The binder, an antibody Fv, covers a mixed surface on a DUF2922 domain-containing protein from Natranaerobiales: nonpolar side chains from a helix and neighbouring strands, bordered by a loop rich in charged residues. All structures and effects on binding described here come from a computer model, and none has been measured.

Target sequence: MVREYLQMIFKNANDGNFTLTIYDPREDITEEEVDGVMDEILASGVFVTPGGELKSKAAARIVTREVNTVVEY

Starting binder: VH: QITLKESGPTLVKPTQTLTLTCTFSGFSLSTSGVDGSWIRQPPGKALEWLASISSKGNEYNNPSLKSRLTVTKDTSKNQVVLTMTNMDPVDTATYYCARLLTFSLISSAFDVWGQGTLVTVSS VL: DIQMTQSPSSLSTSVGDRVTITCRASQGIFKSLAWYQQKPGKAPKLLIYAASKLQSGVASRFSGSGSGTDFTFTISSLQPEDVATYFCQQDLEIPYTFGQGTKLEIK

A model of the two together, with the target as the first chain:
């Protein structure tokens, strides 16, 4: 089983991480699309975390997880 | 034209397993950015999302029901199948299949729905 | 889980009136919100996605606005065929959750 996630990672006012996760992102996503969406999220000011409001973009990552079952009982 | 049709039993007894099939027409379940989905509505109550399965075959479920739900996909038949174990009278609802369409990176919606099938769970 | 709360639960107005329905999310969801219409005995129909974008084939009298936690759905001039229950739904994170609905009737 292979699963993919897009993580959009922001820094809050206390320099801690806040992550929005998208399951099974489109294969054709682009840096421009992700960067633009993260800019919109940041500018919106709608997310408030325990460490304060979001202040900057940290990273966007595709995380791939593969589970191969060796034995099933 | 895209159509979705639910098929399966309309009456099940408590503790039995429900199996519902959704057949997609006019559209391939292999298309990127589209998930086959199951949503139910008890009479007079709000809609409840049950599960979806991605174009890649990755299932994801409502955590409140995850031990009871399995969603599988048969791409050759263009079908999505819901299996729900240990049915109870509170599970009586209209069950809809729907297409979850991804419009943008963070925006999706159920853009096409089947007509629904009422499943009654009764002794 | 993100709870979606609609207001009002029911509404009765006249043809031609402006209708406003609100939806509040229990936490910020940015613009990850859709609006659906459901007529009695029928499946829901998608009207608005991404809080404000009109689905193809949907009449322009329907609109949506809002961001974050507070969202508004508007029918600019109510028509007889708009008698239905209207639902909001968040699509930011699983489980996807729906509002309890607003039943719209004509006086």
């Amino acid at each position: 089983m292979v699963r993919e996630y897009l993580q959009m990672i922001f820094k809050n006012a206390n320099d801690g991480n806040f992550t929005l996760t998208i399951y099974d992102p489109r294969e054709d996503i682009t840096e421009e699309e992700v960067d633009g969406v993260m800019d919109e999220i940041l500018a919106s000011g709608v997310f408030v975390t325990p460490g304060g409001e979001l202040k900057s973009k940290a990273a966007a990552r595709i995380v791939t997880r593969e589970v191969n079952t060796v034995v099933e009982y | 034209q895209i159509t979705l049709k639910e098929s399966g039993p309309t009456l099940v007894k408590p503790t039995q397993t429900l199996t519902l099939t959704c057949t997609f027409s006019g559209f391939s379940l292999s298309t990127s950015g589209v998930d086959g989905s199951w949503i139910r509505q008890p009479p007079g109550k709000a809609l409840e999302w049950l599960a979806s399965i991605s174009s890649k075959g990755n299932e994801y479920n409502n955590p409140s029901l995850k031990s009871r739900l399995t969603v599988t996909k048969d791409t050759s038949k263009n079908q999505v199948v819901l299996t729900m174990t240990n049915m109870d009278p509170v599970d009586t609802a209209t069950y809809y299949c729907a297409r979850l369409l991804t419009f943008s990176l963070i925006s999706s919606a159920f853009d096409v729905w089947g007509q629904g099938t009422l499943v009654t769970v009764s002794s | 889980d993100i709870q979606m709360t609609q207001s009002p639960s029911s509404l009765s107005t006249s043809v031609g009136d402006r209708v406003t329905i609100t939806c509040r999310a229990s936490q910020g969801i940015f613009k990850s919100l859709a609006w659906y219409q459901q007529k009695p005995g029928k499946a829901p129909k998608l009207l608005i996605y991404a809080a404000s974008k009109l689905q193809s084939g949907v009449a322009s009298r329907f609109s949506g606005s809002g961001s974050g936690t507070d969202f508004t759905f508007t029918i600019s001039s109510l028509q007889p065929e708009d008698v239905a229950t209207y639902f909001c739904q968040q699509d930011l994170e699983i489980p996807y959750t729906f509002g309890q609905g607003t039943k719209l009737e004509i006086k």

Binder residues are marked HC (heavy chain) or LC (light chain), and unmarked residues belong to the target. Numbering runs sequentially along each chain, without an antibody scheme. Each mutant is made from, and compared with, the parent, meaning the best design so far.

## Mutant 1: HC T102Q and HC I106F

Together, the CDR-H3 replacements HC T102Q and HC I106F are expected to enhance affinity. The threonine only grazes R26, whereas the longer glutamine lies against it and hydrogen-bonds to its backbone. The isoleucine contacts I22 and V37, while the phenylalanine spreads across M8, L20, I22 and I41, and HC L105 now reaches I22 as well. Either the polar bond or the broader nonpolar contact could be responsible. This mutant becomes the parent.

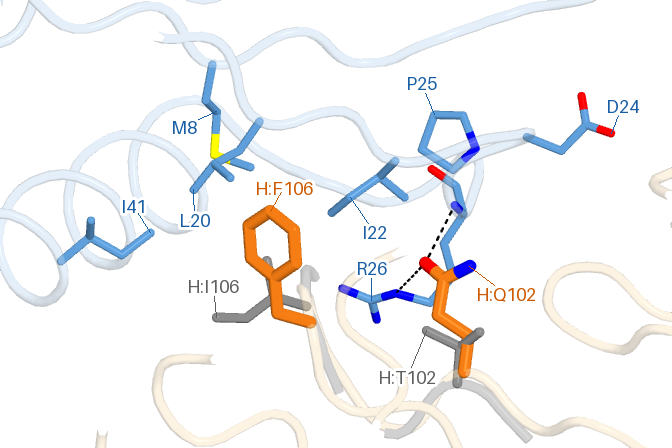
HC I106F and HC T102Q, with old side chains in gray, new ones in orange, and target residues including M8, L20, I22, R26 and I41 in blue. The close-ups each come from a single predicted structure, whose polar contacts are dashed; the text follows the consensus of the predictions, so the two can differ.

## Mutant 2: HC S54K and HC Y60L

Pairing HC S54K with HC Y60L in CDR-H2 is expected to reduce affinity. In the parent, both serine and tyrosine hydrogen-bond to D24. The lysine touches D24 without forming a salt bridge, and the leucine loses the tyrosine's hold on both Y23 and D24. Removing the hydroxyl partners of this carboxylate is a plausible cause, though the two effects cannot be separated.

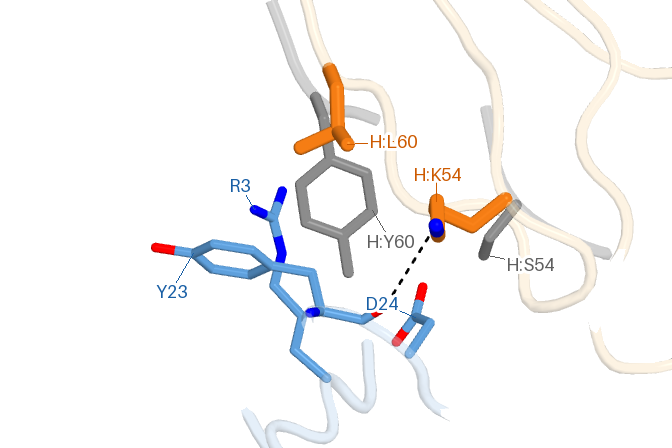
HC S54K and HC Y60L beside target R3, Y23 and D24.

## Mutant 3: HC S54Y and LC L92R

Reduced affinity is expected from combining HC S54Y in CDR-H2 with LC L92R in CDR-L3. The tyrosine rests against D24 without the serine's hydrogen bond. The arginine trades the leucine's contact with F47 for a hydrogen bond to the T21 backbone, and HC F106 slips off L20 and I41. Both polar and nonpolar contacts suffer, so either replacement may contribute.

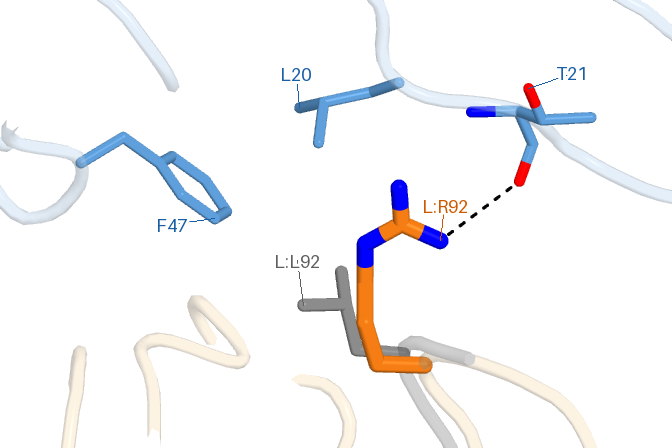
LC L92R with target L20, T21 and F47.

## Mutant 4: HC E59W

HC E59W, in CDR-H2, is expected to reduce affinity. The glutamate hydrogen-bonds to R3 through its own backbone, while the tryptophan hardly meets R3. HC S54 and HC N58 also lose their hydrogen bonds to D24, suggesting that the bulky ring shifts the loop. A side chain can matter even where the backbone makes the contact.

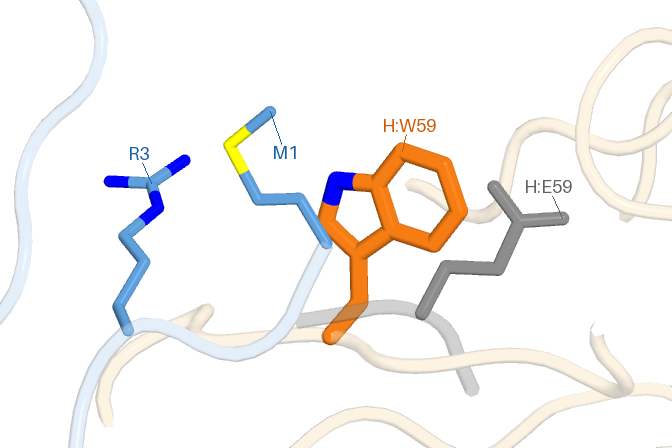
HC E59W near target M1 and R3.

## Mutant 5: HC L105R

In CDR-H3, HC L105R is expected to reduce affinity sharply. The leucine nestles among L6, I22, E33, V34 and V37. With arginine there, the model cannot place the binder reliably, so no new contacts can be read. The likely difficulty is burying a charge in a mostly nonpolar patch, even with E33 close by.

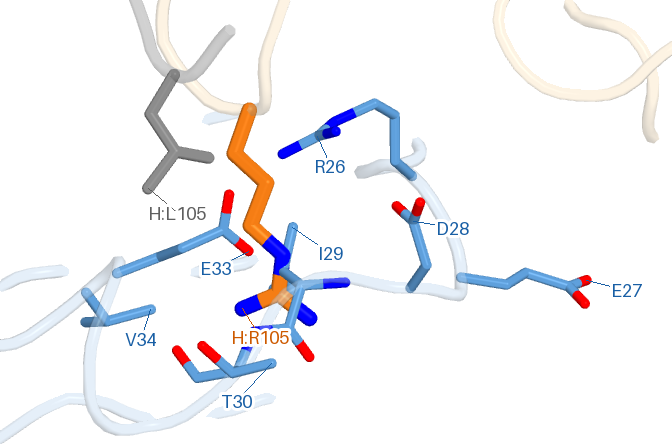
HC L105R laid onto the parent's pose, with target residues including I29, E33 and V34.

## Mutant 6: LC F30L and LC K31V

Making LC F30L and LC K31V together in CDR-L1 is expected to reduce affinity greatly. The parent's phenylalanine lies against E40, I41 and F47, and its lysine forms a salt bridge with E40. The mutant yields no trustworthy binding arrangement. It gives up an aromatic surface and a complementary charge at once, and either loss could matter.

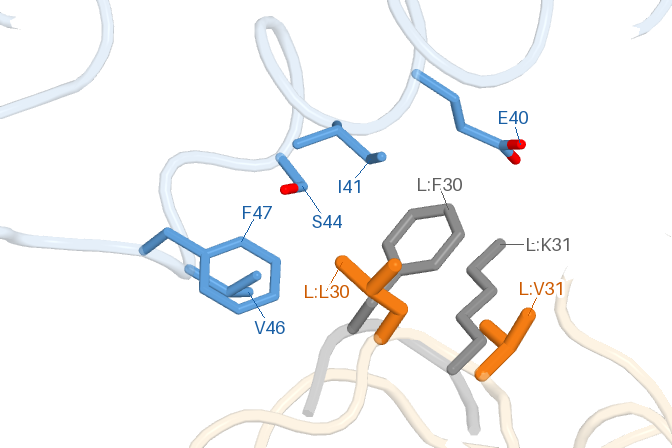
LC F30L and LC K31V with target E40, I41, S44, V46 and F47.

## Mutant 7: HC S54Y

On its own, HC S54Y is expected to reduce affinity. The ring touches Y23 and D24, but neither it nor HC N58 hydrogen-bonds to D24, which now sits near the like-charged HC D35. Tyrosine keeps a hydroxyl but carries it much farther from the backbone, so serine's short reach probably suits this spot.

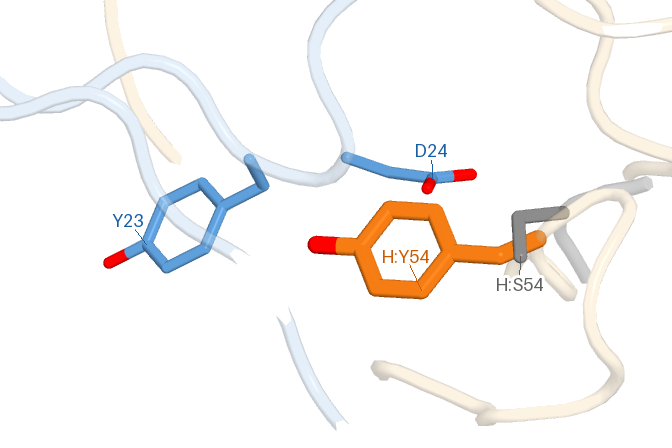
HC S54Y beside target Y23 and D24.

## Mutant 8: HC G33D

The CDR-H1 replacement HC G33D is expected to reduce affinity. Glycine only brushes R26, and aspartate does no more with R26 and E27, so the contacts offer little explanation. Repulsion from E27 or the loss of glycine's backbone freedom might be involved.

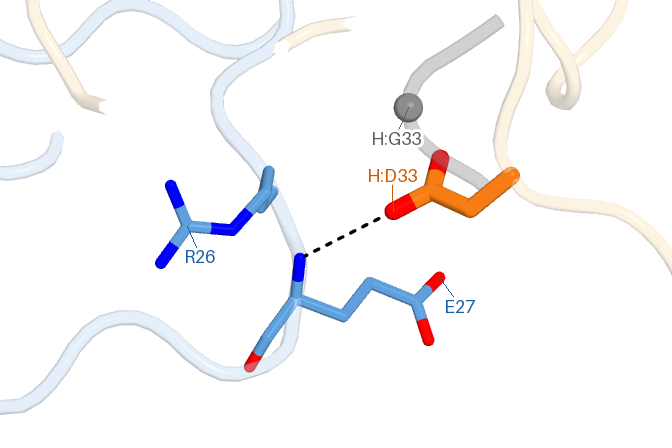
HC G33D near target R26 and E27.

## Mutant 9: HC S32A

A large reduction in affinity is expected from HC S32A, also in CDR-H1. The serine lightly touches R26 and E27, and the alanine only E27. Farther away, HC S54 loses its hydrogen bond to D24 and HC L105 leaves I22. The hydroxyl may help organize the loops, but its faint target contacts do not explain so large an effect.

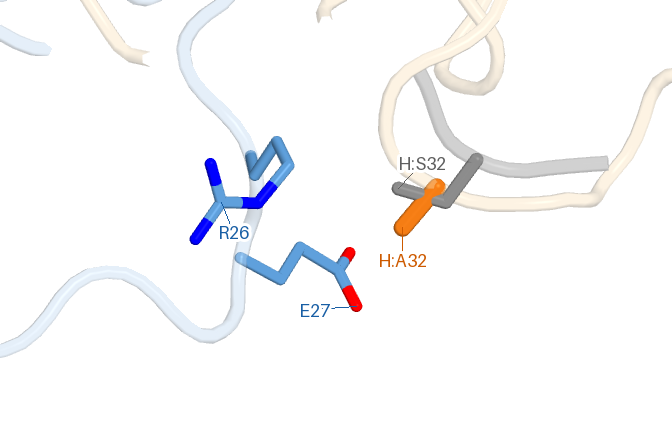
HC S32A with target R26 and E27.

## Mutant 10: HC Q102F and HC F106L

HC Q102F and HC F106L, both in CDR-H3, are jointly expected to reduce affinity. The new phenylalanine still leans on R26, but its ring cannot reproduce the glutamine's hydrogen bond. The leucine contacts I22, V37 and I41, leaving M8 and L20 behind. HC N58 also loses its bond to the V2 backbone. The result cannot be assigned to either replacement.

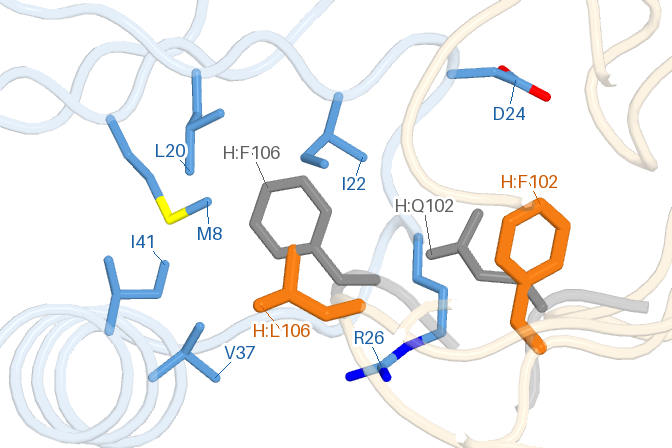
HC F106L and HC Q102F among target residues including M8, L20, I22, R26, V37 and I41.

## Mutant 11: HC Q102F

Alone, HC Q102F is expected to reduce affinity severely. The ring meets D24 and R26, but the hydrogen bond to the R26 backbone disappears, and HC S54 lets go of D24. A new bond from HC Y60 to the E4 backbone apparently cannot compensate. This argues for glutamine's amide beside the polar loop. Mutant 10 fares less badly with the same replacement, a reminder that effects need not simply add.

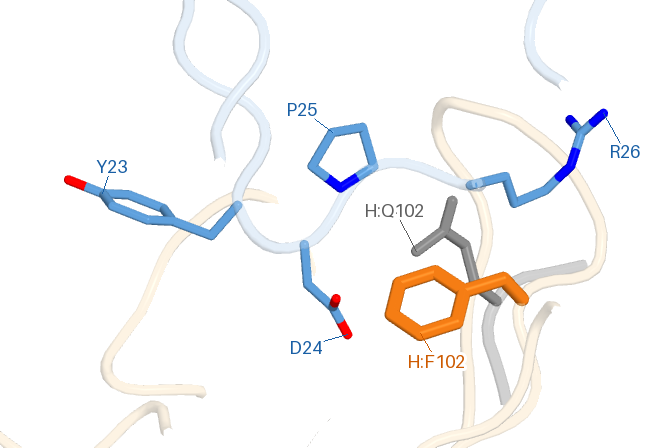
HC Q102F alongside target Y23, D24, P25 and R26.

## Mutant 12: HC S32Y

Enlarging a CDR-H1 side chain through HC S32Y is expected to reduce affinity. Tyrosine makes fuller contact with E27 than serine does, while LC I94 parts from Y23. Both alanine and tyrosine fall short here, so the position may need a side chain that is small as well as polar.

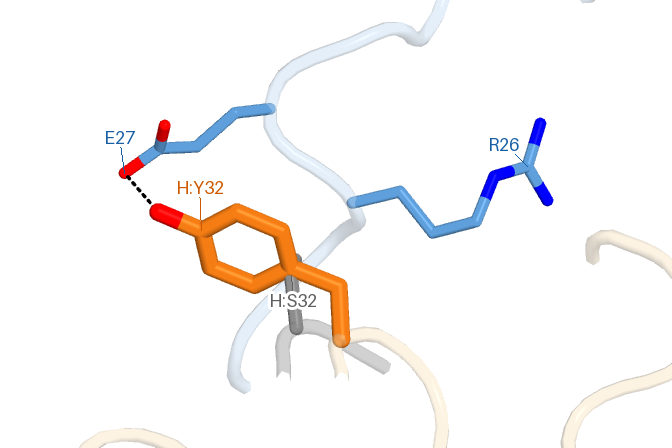
HC S32Y next to target R26 and E27.

## Mutant 13: HC L105F

HC L105F is expected to leave affinity about unchanged. The phenylalanine keeps the leucine's contacts with L6, E33, V34 and V37, and exchanges I22 for M8 and I29. Elsewhere CDR-H3 gains contacts with P25 and R26, but HC F106 loses L20. Gains and losses seem to balance in a patch that accepts either nonpolar side chain. The parent keeps its leucine.

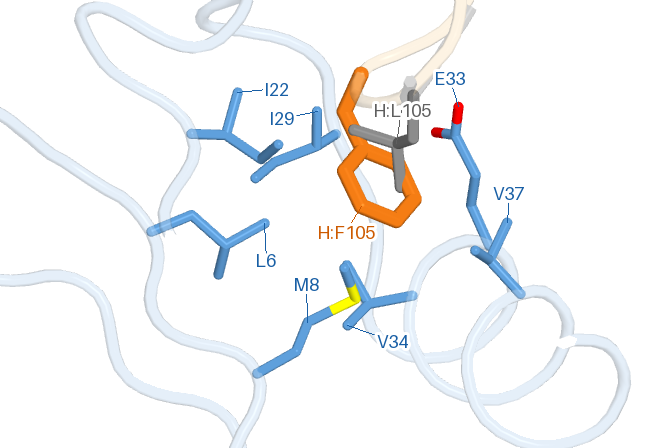
HC L105F among target L6, M8, I22, I29, E33, V34 and V37.

## Mutant 14: LC F30N

With LC F30N, affinity is expected to be much reduced. The phenylalanine covers E40, I41 and F47, whereas the asparagine mutant cannot be positioned on the target with confidence. Since LC K31 is retained this time, the result points to the importance of a large nonpolar side chain at LC position 30.

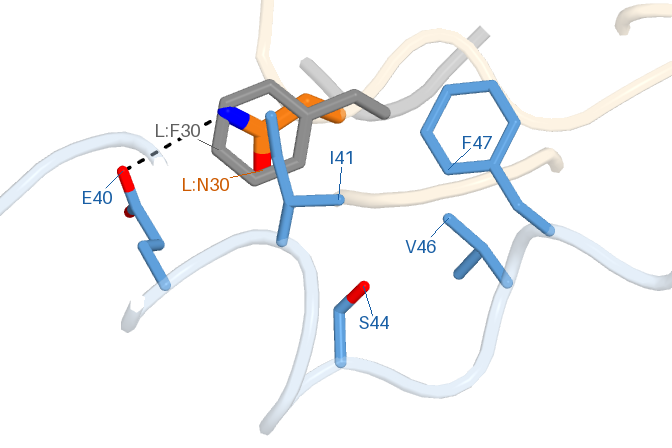
LC F30N with target E40, I41, S44, V46 and F47.

## Mutant 15: HC F106Y

Adding a hydroxyl through HC F106Y is expected to reduce affinity. The phenylalanine spans M8, L20, I22 and I41, but the tyrosine rests only on V37, and HC S54 and HC N58 lose their hydrogen bonds to D24. Burying a hydroxyl without a partner is costly, which may push the ring out of this nonpolar site.

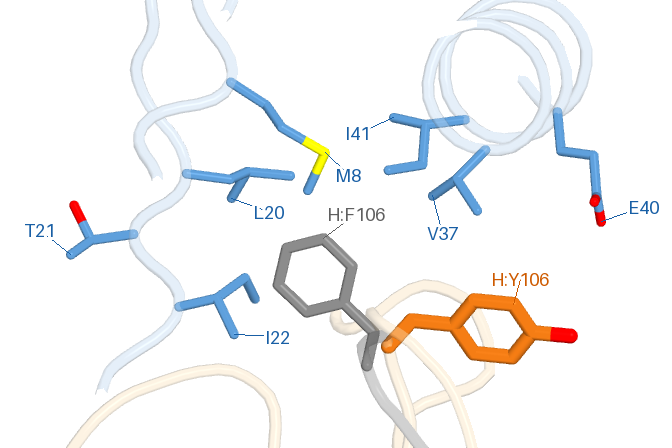
HC F106Y with target residues including M8, L20, I22, V37 and I41.

## Mutant 16: HC K56R

In CDR-H2, HC K56R is expected to enhance affinity. The lysine forms salt bridges with E4 and E27, while the arginine lies against E4 and bridges E4 and D24. Its broad, flat guanidinium group may fit this acidic cluster better, enough to outweigh the lost contacts of HC E59 with R3 and LC I94 with Y23. This mutant becomes the parent.

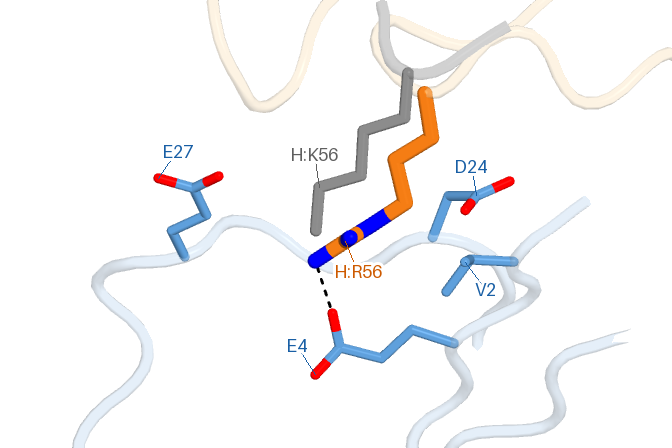
HC K56R with target V2, E4, D24 and E27.

## Mutant 17: LC L92R

Made singly, LC L92R is expected to reduce affinity. The leucine sits against F47, whereas the arginine merely skims T21 and F47. HC R56 gains contacts with D24 and P25, but HC L105 loses I22. As mutant 3 also suggests, a charged group seems a poor substitute for leucine beside the target's aromatic ring.

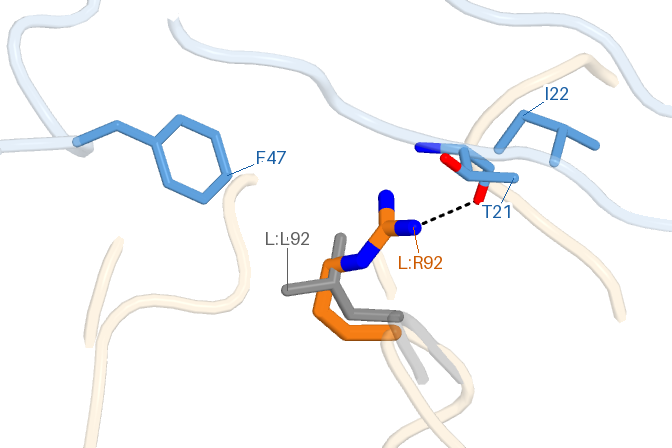
LC L92R near target T21, I22 and F47.

## Mutant 18: HC S55Y

Enhanced affinity is expected from HC S55Y in CDR-H2. The serine has no consistent contact with the target. The tyrosine reaches across D24, P25 and E27 and hydrogen-bonds to the P25 backbone, while HC R56 settles against D24. Unlike HC S54Y next door, it adds a ring without sacrificing a bond to the target, which probably explains the difference. The replacement is kept.

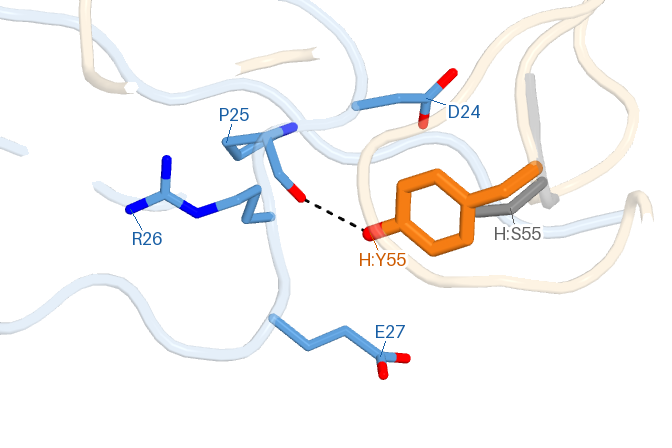
HC S55Y beside target D24, P25, R26 and E27.

## The resulting design

Mutant 18 is the best design overall, carrying HC S55Y, HC K56R, HC T102Q and HC I106F. Together these are expected to enhance affinity greatly over the start, although the interface is predicted with only moderate confidence.

Final binder: VH: QITLKESGPTLVKPTQTLTLTCTFSGFSLSTSGVDGSWIRQPPGKALEWLASISYRGNEYNNPSLKSRLTVTKDTSKNQVVLTMTNMDPVDTATYYCARLLQFSLFSSAFDVWGQGTLVTVSS VL: DIQMTQSPSSLSTSVGDRVTITCRASQGIFKSLAWYQQKPGKAPKLLIYAASKLQSGVASRFSGSGSGTDFTFTISSLQPEDVATYFCQQDLEIPYTFGQGTKLEIK

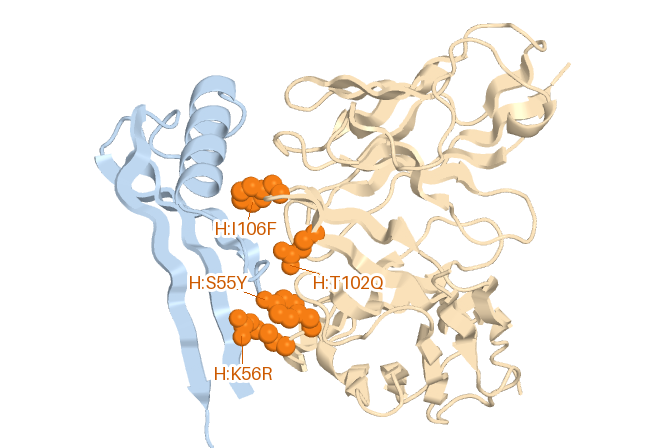
The whole final complex, with the target in pale blue, the binder in pale orange and the side chains that differ from the start as orange spheres.

## What this target wants

On the target's nonpolar surface, the predictions favor substantial hydrophobic side chains: leucine or phenylalanine at HC 105 against L6, V34 and V37, phenylalanine at HC 106 against M8, L20, I22 and I41, and LC F30 and LC L92 around F47. LC K31 pairs with E40 at the edge, though its contribution is never isolated.

Along the loop from D24 to E27, they favor well-placed hydrogen bonds and complementary charge. HC S54, HC N58 and HC Y60 bond to D24, HC Q102 and HC Y55 engage the loop's backbone, and HC R56 meets the acidic cluster of E4, D24 and E27.

The predictions argue against charged or polar groups at the hydrophobic positions, bulk at HC 54 or HC 59, and a nonpolar ring at HC 102. They also favor keeping HC S32 and HC G33, small residues that appear to matter more than their contacts suggest.